# Mutations in a minibinder against a YugN-like family protein

The target was a YugN-like family protein from Bacilli.

Target sequence: MYFENTNLENLTADQELIVSVMKKNGLECDGGWDYERMTFDKRFDTREGRYYLRVFSYAKSGDVGAHDAILTLMKPVLGKYYYPHGVEYGDDEVYPAHLVKKCEEILKKVKLDLEAFKIHA

Starting binder sequence: SGRERELLRVIDELERRMNYEQYVTMYQVKELLREVIGMKRDGAPEEAIEEVKRYLYAKERRVREKIKGSPELRRLFERFERVARGFG

All structures and outcomes described here were computed by prediction, and none was measured in an experiment.

## Step 1: Asp12Asn, Tyr20Thr and Glu35Lys

In binder helix 1, Asp12 lay near the like-charged target Glu36. In helix 2, Tyr20 rested against target Tyr2, Met74 and Lys75, hydrogen-bonding to the Lys75 backbone, while Glu35 grazed target Pro84. Together, the mutations probably improved predicted binding, and the variant became the current lead.

Asn12 packed against target Glu36, Thr20 retained target Tyr2 and Met74, and Lys35 hydrogen-bonded to the backbone of target Pro84. Reduced repulsion and the new bond may have outweighed the losses, which included binder Arg34's salt bridge to target Asp30.

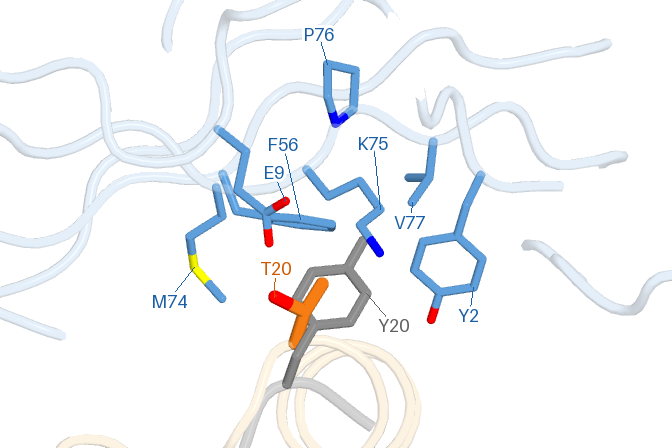
Tyr20Thr near target Tyr2, Met74 and Lys75, with the old side chain gray, the new one orange and target residues blue. Each close-up shows one of several predicted models, with close polar atoms joined by dashes; only those that persist from model to model count as bonds in the text.

## Step 2: Glu21Val, Arg34Ile and Lys35Tyr

Along helix 2, Glu21 scarcely reached target Tyr2, Arg34 lay against target Trp33, and Lys35 bonded to target Pro84. The variant was predicted to be a far worse binder than the current lead and, like every less favorable variant, was discarded.

Val21 and Ile34 met target Tyr2 and Trp33, respectively, but Tyr35 lost the backbone bond and binder Leu33 left target Trp33. Either loss could have contributed.

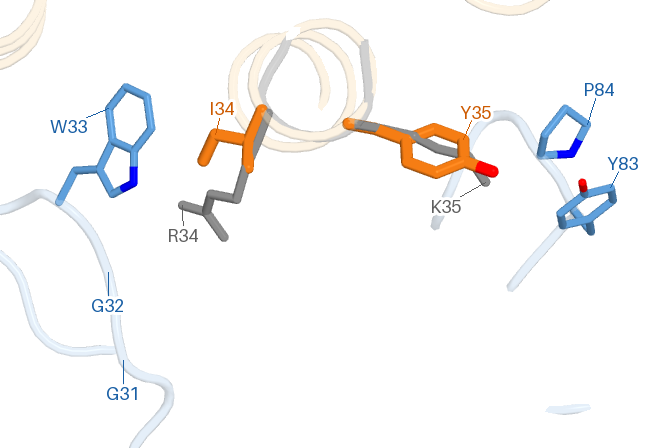
Arg34Ile and Lys35Tyr beside target Trp33, Tyr83 and Pro84.

## Step 3: Glu21Val and Leu32Phe

Glu21Val was next paired with a mutation of Leu32, which touched target His85 from helix 2. The computed effect on binding was unfavorable.

Phe32 kept that contact, but hydrogen bonds from binder Gln28 to target Glu88 and from binder Lys35 to target Pro84 disappeared. The ring may have disturbed its neighbors without supplying a polar contact in return.

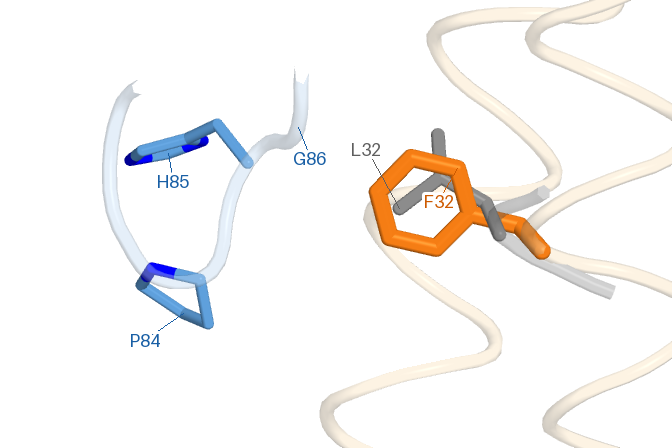
Leu32Phe beside target Pro84, His85 and Gly86.

## Step 4: Arg16Glu and Tyr23Phe

Arg16 in helix 1 formed a salt bridge with target Glu36, and Tyr23 in helix 2 contacted target Arg37, Phe56 and Met74. Given both mutations, binding was expected to diminish.

Phe23 preserved the packing, whereas Glu16 lost the bridge and binder Glu15 lost its backbone hydrogen bond to target Arg37. Charge reversal beside an acidic target loop was a plausible cause, though it was not isolated.

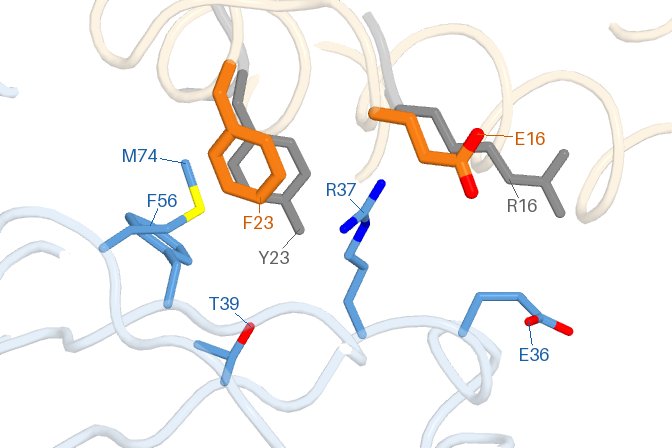
Tyr23Phe and Arg16Glu with target Glu36, Arg37, Phe56 and Met74.

## Step 5: Tyr27Glu, Lys35Val and Arg62Tyr

Tyr27 in helix 2 covered target Thr39 and Phe56, Lys35 bonded to target Pro84, and Arg62 in helix 3 had no stable target partner. These mutations greatly impaired predicted binding.

The binder could not be placed reliably, so its new contacts were unknown. Exchanging an aromatic ring for a charge over a largely nonpolar patch may have been costly.

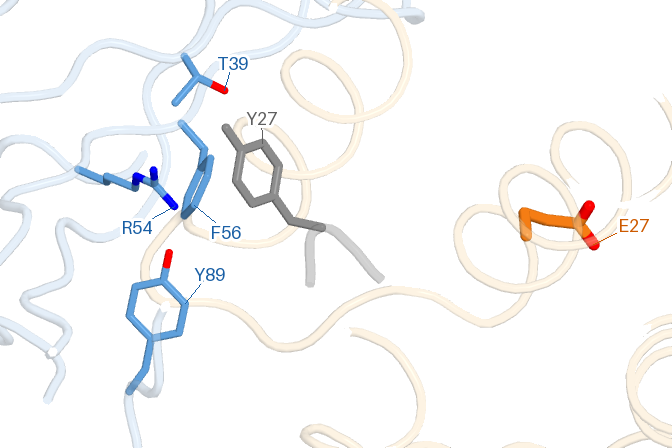
Tyr27Glu, superimposed on the current lead's pose, near target Thr39, Arg54 and Phe56.

## Step 6: Leu7Phe and Thr20Lys

Leu7 in helix 1 touched target Trp33, while Thr20 met target Tyr2 and Met74. The variant was modelled as a much poorer binder than the current lead.

Phe7 stayed on target Trp33, but Lys20 exchanged target Met74 for target Lys75. Repulsion between the two lysines offered one explanation, although the bulkier Phe7 could also have mattered.

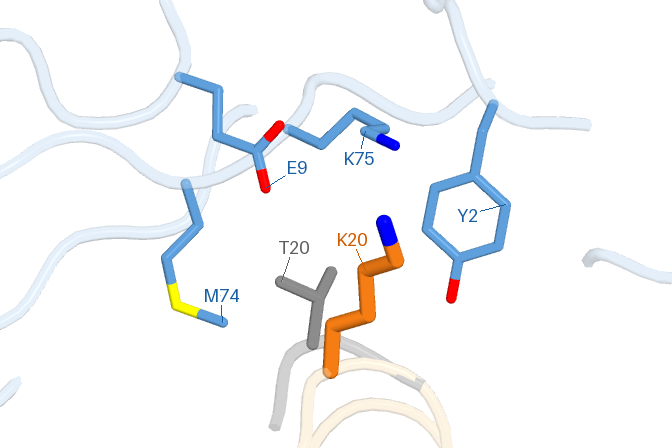
Thr20Lys among target Tyr2, Glu9, Met74 and Lys75.

## Step 7: Arg16Glu and Leu32Arg

Arg16 paired with target Glu36, and Leu32 leaned on target His85. Replacing both had an unfavorable effect on predicted binding.

Arg32 hydrogen-bonded to target His85 and the target Val87 backbone, and formed a salt bridge with target Glu88. These gains apparently failed to offset the lost bridge at binder position 16 and reduced contact with target Pro84.

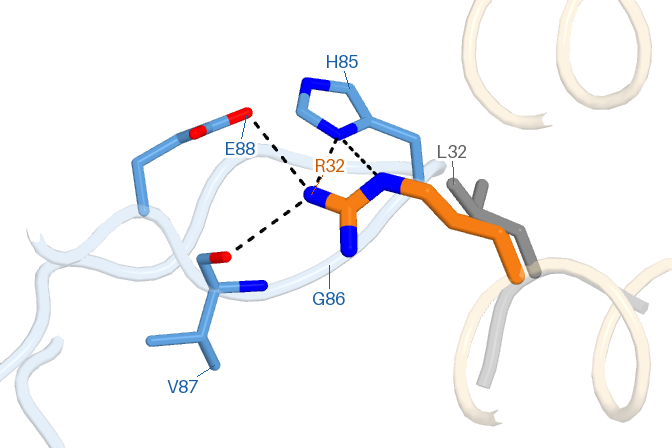
Leu32Arg alongside target His85, Gly86, Val87 and Glu88.

## Step 8: Glu21Asn and Gln28Ser

Glu21 brushed target Tyr2, whereas Gln28 in helix 2 lay against target Tyr89 and hydrogen-bonded to the target's Val87 backbone and Glu88. With these mutations, weaker binding was expected.

Asn21 remained peripheral, and Ser28 made neither bond. Serine was probably too short to span the gap that glutamine had bridged.

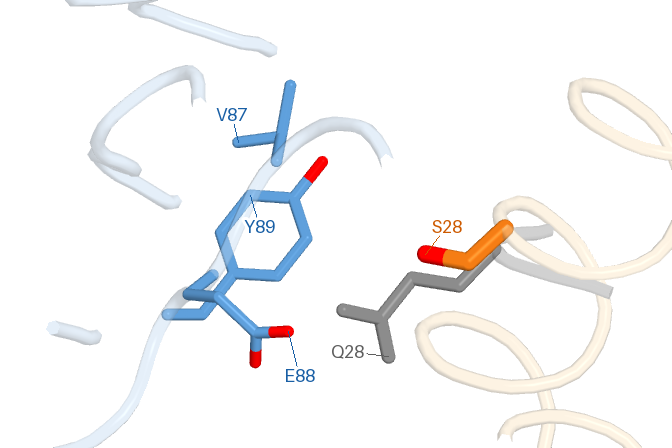
Gln28Ser opposite target Val87, Glu88 and Tyr89.

## Step 9: Glu15Asp and Leu32Phe

Glu15 in helix 1 sat near the like-charged target Asp34 and shared a backbone hydrogen bond with target Arg37; Leu32 touched target His85. The pair of mutations was predicted to impair binding severely.

Both replacements retained those contacts, but target Pro84 lost its bond to binder Lys35 and its packing with binder Val52. These changes did not readily explain so large a decline.

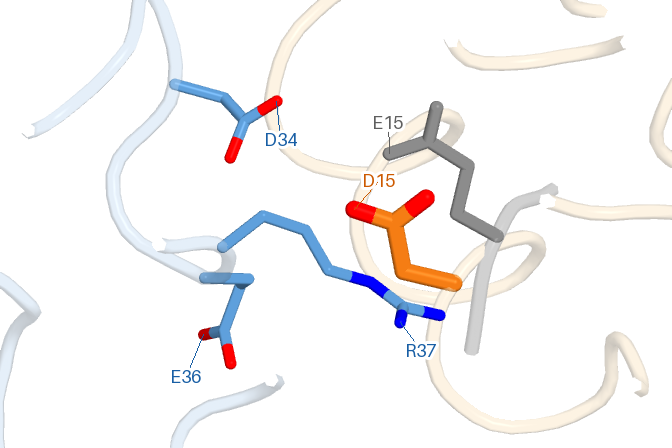
Glu15Asp near target Asp34, Glu36 and Arg37.

## Step 10: Thr20Asp and Lys68Arg

Thr20 contacted target Tyr2 and Met74, while Lys68 in helix 3 made no consistent target contact. The variant was computed to bind far less well than the current lead.

Arg68 stayed off the interface. Asp20 approached target Glu9, and both it and binder Val24 lost contact with target Tyr2, suggesting repulsion and poorer packing.

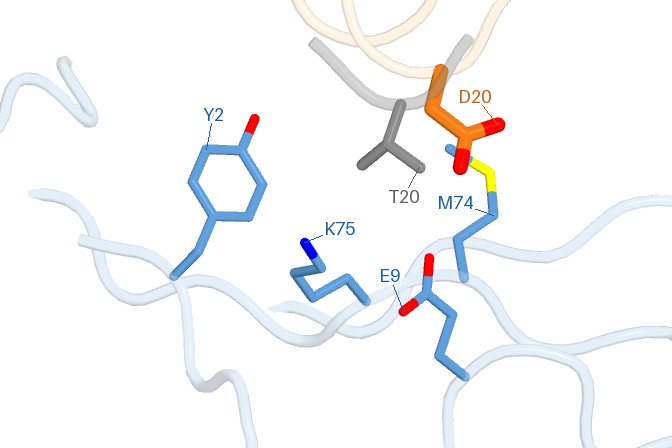
Thr20Asp among target Tyr2, Glu9, Met74 and Lys75.

## Step 11: Leu32Thr and Leu33His

These adjacent helix 2 leucines rested on target His85 and Trp33, respectively. The modelled effect of their replacement on binding was unfavorable.

Thr32 hydrogen-bonded to the backbone of target His85, but neither His33 nor binder Leu8 held target Trp33, and binder Lys59 lost its salt bridge to target Glu88. Several new polar contacts seemingly could not compensate.

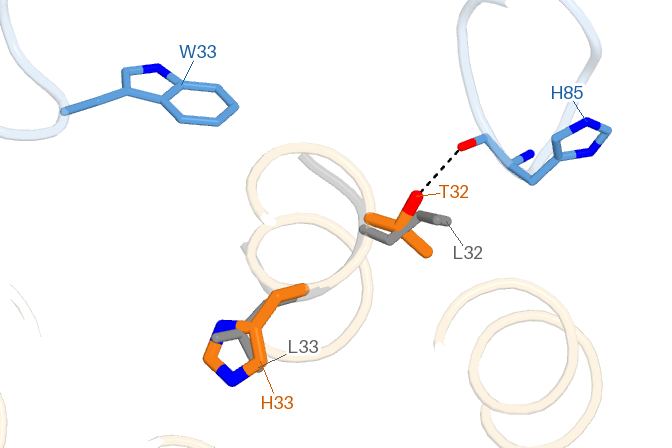
Leu32Thr and Leu33His with target Trp33 and His85.

## Step 12: Leu7Tyr and Tyr27Ile

Leu7 met target Trp33, and Tyr27 lay across target Thr39 and Phe56. Given these mutations, sharply diminished binding was expected.

Tyr7 still touched target Trp33, although binder Leu33 no longer did, and Ile27 reached only target Phe56. A branched side chain may have covered the target strands less well than a ring, while extra bulk at position 7 may have crowded the tryptophan.

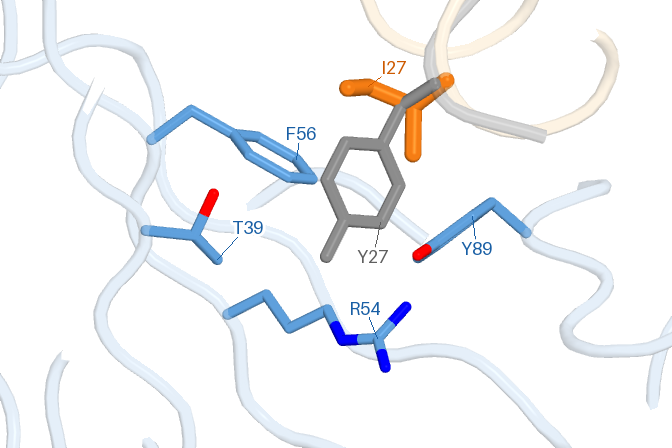
Tyr27Ile over target Thr39, Arg54, Phe56 and Tyr89.

## Step 13: Arg16Lys and Arg34Met

Arg16 bridged to target Glu36, and Arg34 flanked target Trp33. According to the prediction, the mutations probably impaired binding.

Both new residues kept their partners, but binder Leu33 and Ile37 left target Trp33, and binder Tyr27 left target Thr39. The cost therefore appeared to be indirect, through looser packing along helix 2.

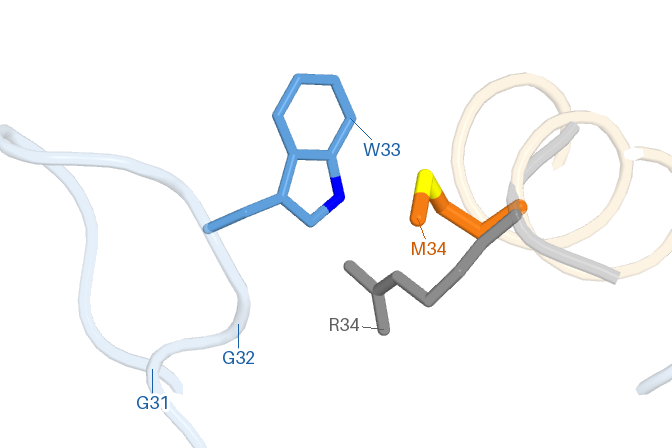
Arg34Met beside target Gly31, Gly32 and Trp33.

## Step 14: Asn12Arg and Ile37Phe

Asn12 touched target Glu36, and Ile37 in helix 2 touched target Trp33. The variant was predicted to be a far weaker binder than the current lead.

No dependable arrangement of the complex emerged. Both replacements were larger and might have crowded the same target loop, but no contacts were available to confirm this.

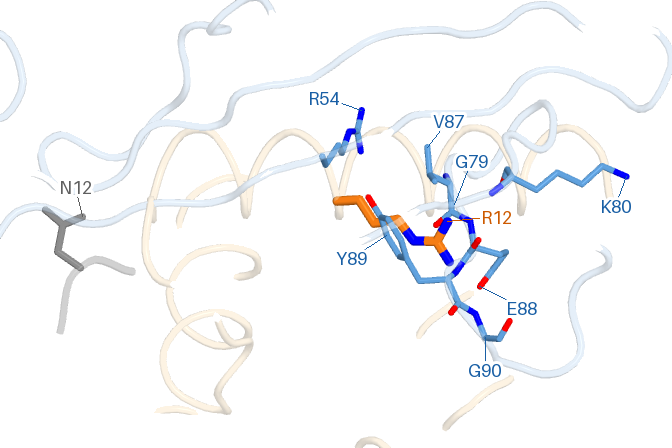
Asn12Arg, superimposed on the current lead's pose, with target Arg54, Val87, Glu88 and Tyr89 drawn.

## Step 15: Leu8Met, Thr20Asp and Gly88Leu

Leu8 in helix 1 contacted target Trp33 and Tyr35, Thr20 met target Tyr2 and Met74, and the binder's terminal Gly88 lacked a lasting target contact. The predicted effect on binding was adverse.

Met8 kept both partners and Leu88 gained none. Asp20 again lay near target Glu9 and lost target Tyr2, which may have outweighed new hydrogen bonds from binder Asn12 to the target backbone.

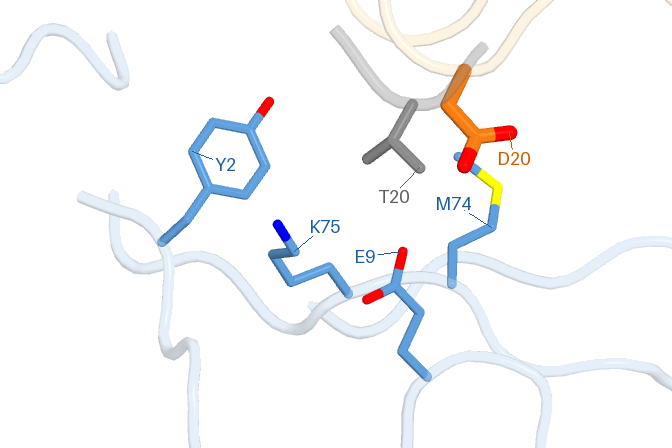
Thr20Asp with target Tyr2, Glu9, Met74 and Lys75.

## Step 16: Glu15Gln and Arg34Ile

Glu15 bonded to target Arg37 close to target Asp34, while Arg34 lay against target Trp33. With both mutated, binding was expected to weaken.

Gln15 kept the backbone bond and removed the like-charge pairing, and Ile34 still met target Trp33. However, as in every variant replacing Arg34, binder Leu33 left target Trp33 and binder Tyr27 left target Thr39, suggesting that arginine helped to seat helix 2.

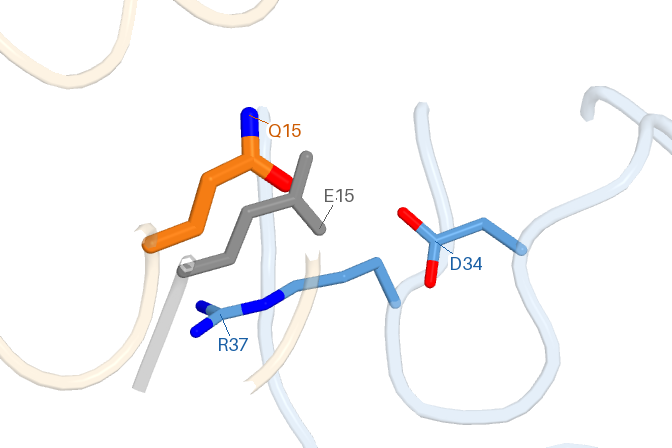
Glu15Gln near target Asp34 and Arg37.

## Step 17: Glu4Met and Val24Leu

Glu4 in helix 1 had no persistent target contact, and Val24 in helix 2 sat among target Tyr2, Phe56 and Tyr89. The mutations probably improved modelled binding, and both were carried into the current lead.

Met4 reached target Trp33, Leu24 retained all three aromatic partners, and binder Tyr27 gained contact with target Arg54. Fuller hydrophobic packing was the likely reason, although the two contributions could not be separated.

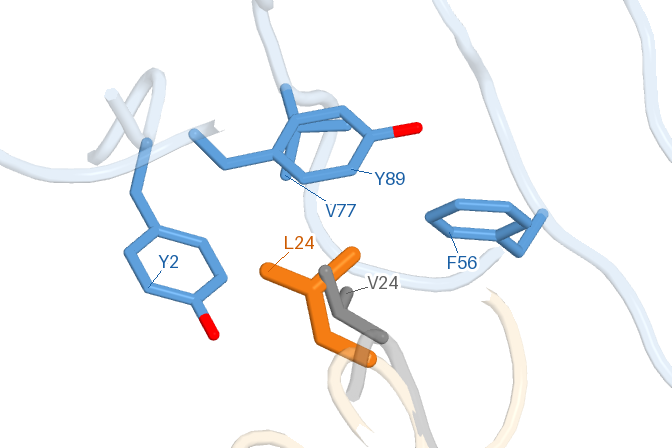
Val24Leu among target Tyr2, Phe56, Val77 and Tyr89.

## Step 18: Leu7Met, Leu8Arg and Tyr27Gln

Both leucines touched target Trp33, Leu8 also met target Tyr35, and Tyr27 covered target Thr39, Arg54 and Phe56. The variant was computed to be a much worse binder than the current lead.

Its position on the target was too uncertain to assign contacts. Polar replacements at binder positions 8 and 27 may have undermined two packing sites at once.

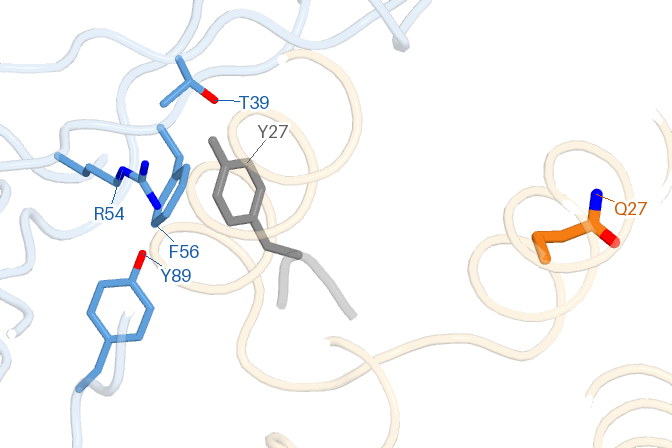
Tyr27Gln, superimposed on the current lead's pose, near target Thr39, Arg54 and Phe56.

## Step 19: Leu32Tyr and Ile37Val

Leu32 rested on target His85, and Ile37 on target Trp33. The predicted effect on binding was favorable, and the variant became the current lead.

Val37 kept its contact. Tyr32 packed against target His85 and Gly86 and hydrogen-bonded to the target's Val87 backbone and Glu88, although binder Lys35 lost its bond to target Pro84. The hydroxyl may have supplied what phenylalanine lacked. Arg32 had made similar bonds, but alongside Arg16Glu, and neither mutation here was tested alone.

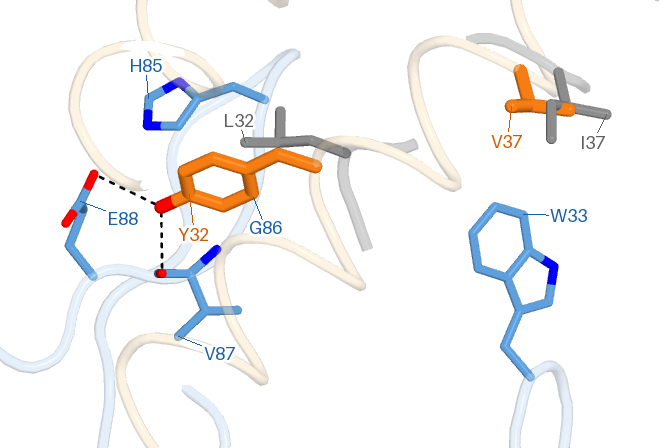
Leu32Tyr and Ile37Val with target Trp33, His85, Gly86, Val87 and Glu88.

## The combined mutations

The best design carried Glu4Met, Asp12Asn, Tyr20Thr, Val24Leu, Leu32Tyr, Glu35Lys and Ile37Val. It was predicted to bind far better than the starting design, with a confidently modelled interface.

Final binder sequence: SGRMRELLRVINELERRMNTEQYLTMYQVKEYLRKVVGMKRDGAPEEAIEEVKRYLYAKERRVREKIKGSPELRRLFERFERVARGFG

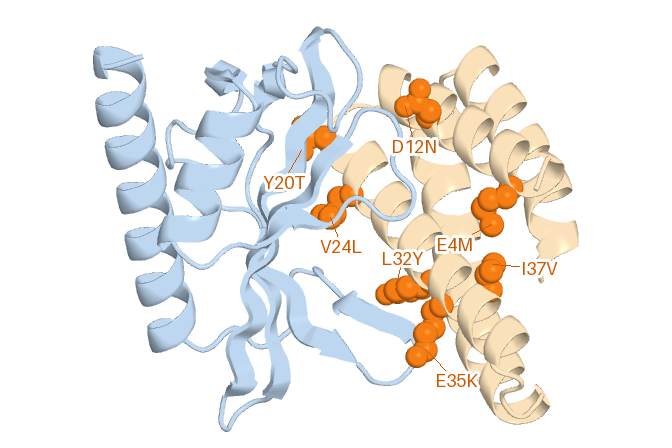
The final complex, with the target pale blue, the binder pale orange and side chains that differ from the start as orange spheres.

Because mutations always came in groups, preferences at single positions remained inferences. Around target Trp33, the predictions favored a nonaromatic collar of binder Met4, Leu7, Leu8, Leu33 and Val37, together with Arg34. Around target Phe56, they favored aromatic rings at binder positions 23 and 27, leucine at 24 and a small, neutral threonine nearby at 20.

Beside target Glu36, the preferred binder residues were a neutral Asn12 and a positive Arg16. Along target His85 to Tyr89, the predictions favored side chains long enough both to pack and to hydrogen-bond, namely binder Gln28 and Tyr32. Salt bridges from binder Lys30, Glu31 and Lys59 to target Asp34, Arg54 and Glu88, respectively, were also present but never probed by mutation.

The predictions disfavored variants with either charge at binder position 20, an acid at 16, a short side chain at 28, no ring at 27, a replacement for Glu15 or Arg34, or added aromatic bulk or polarity in the collar around target Trp33.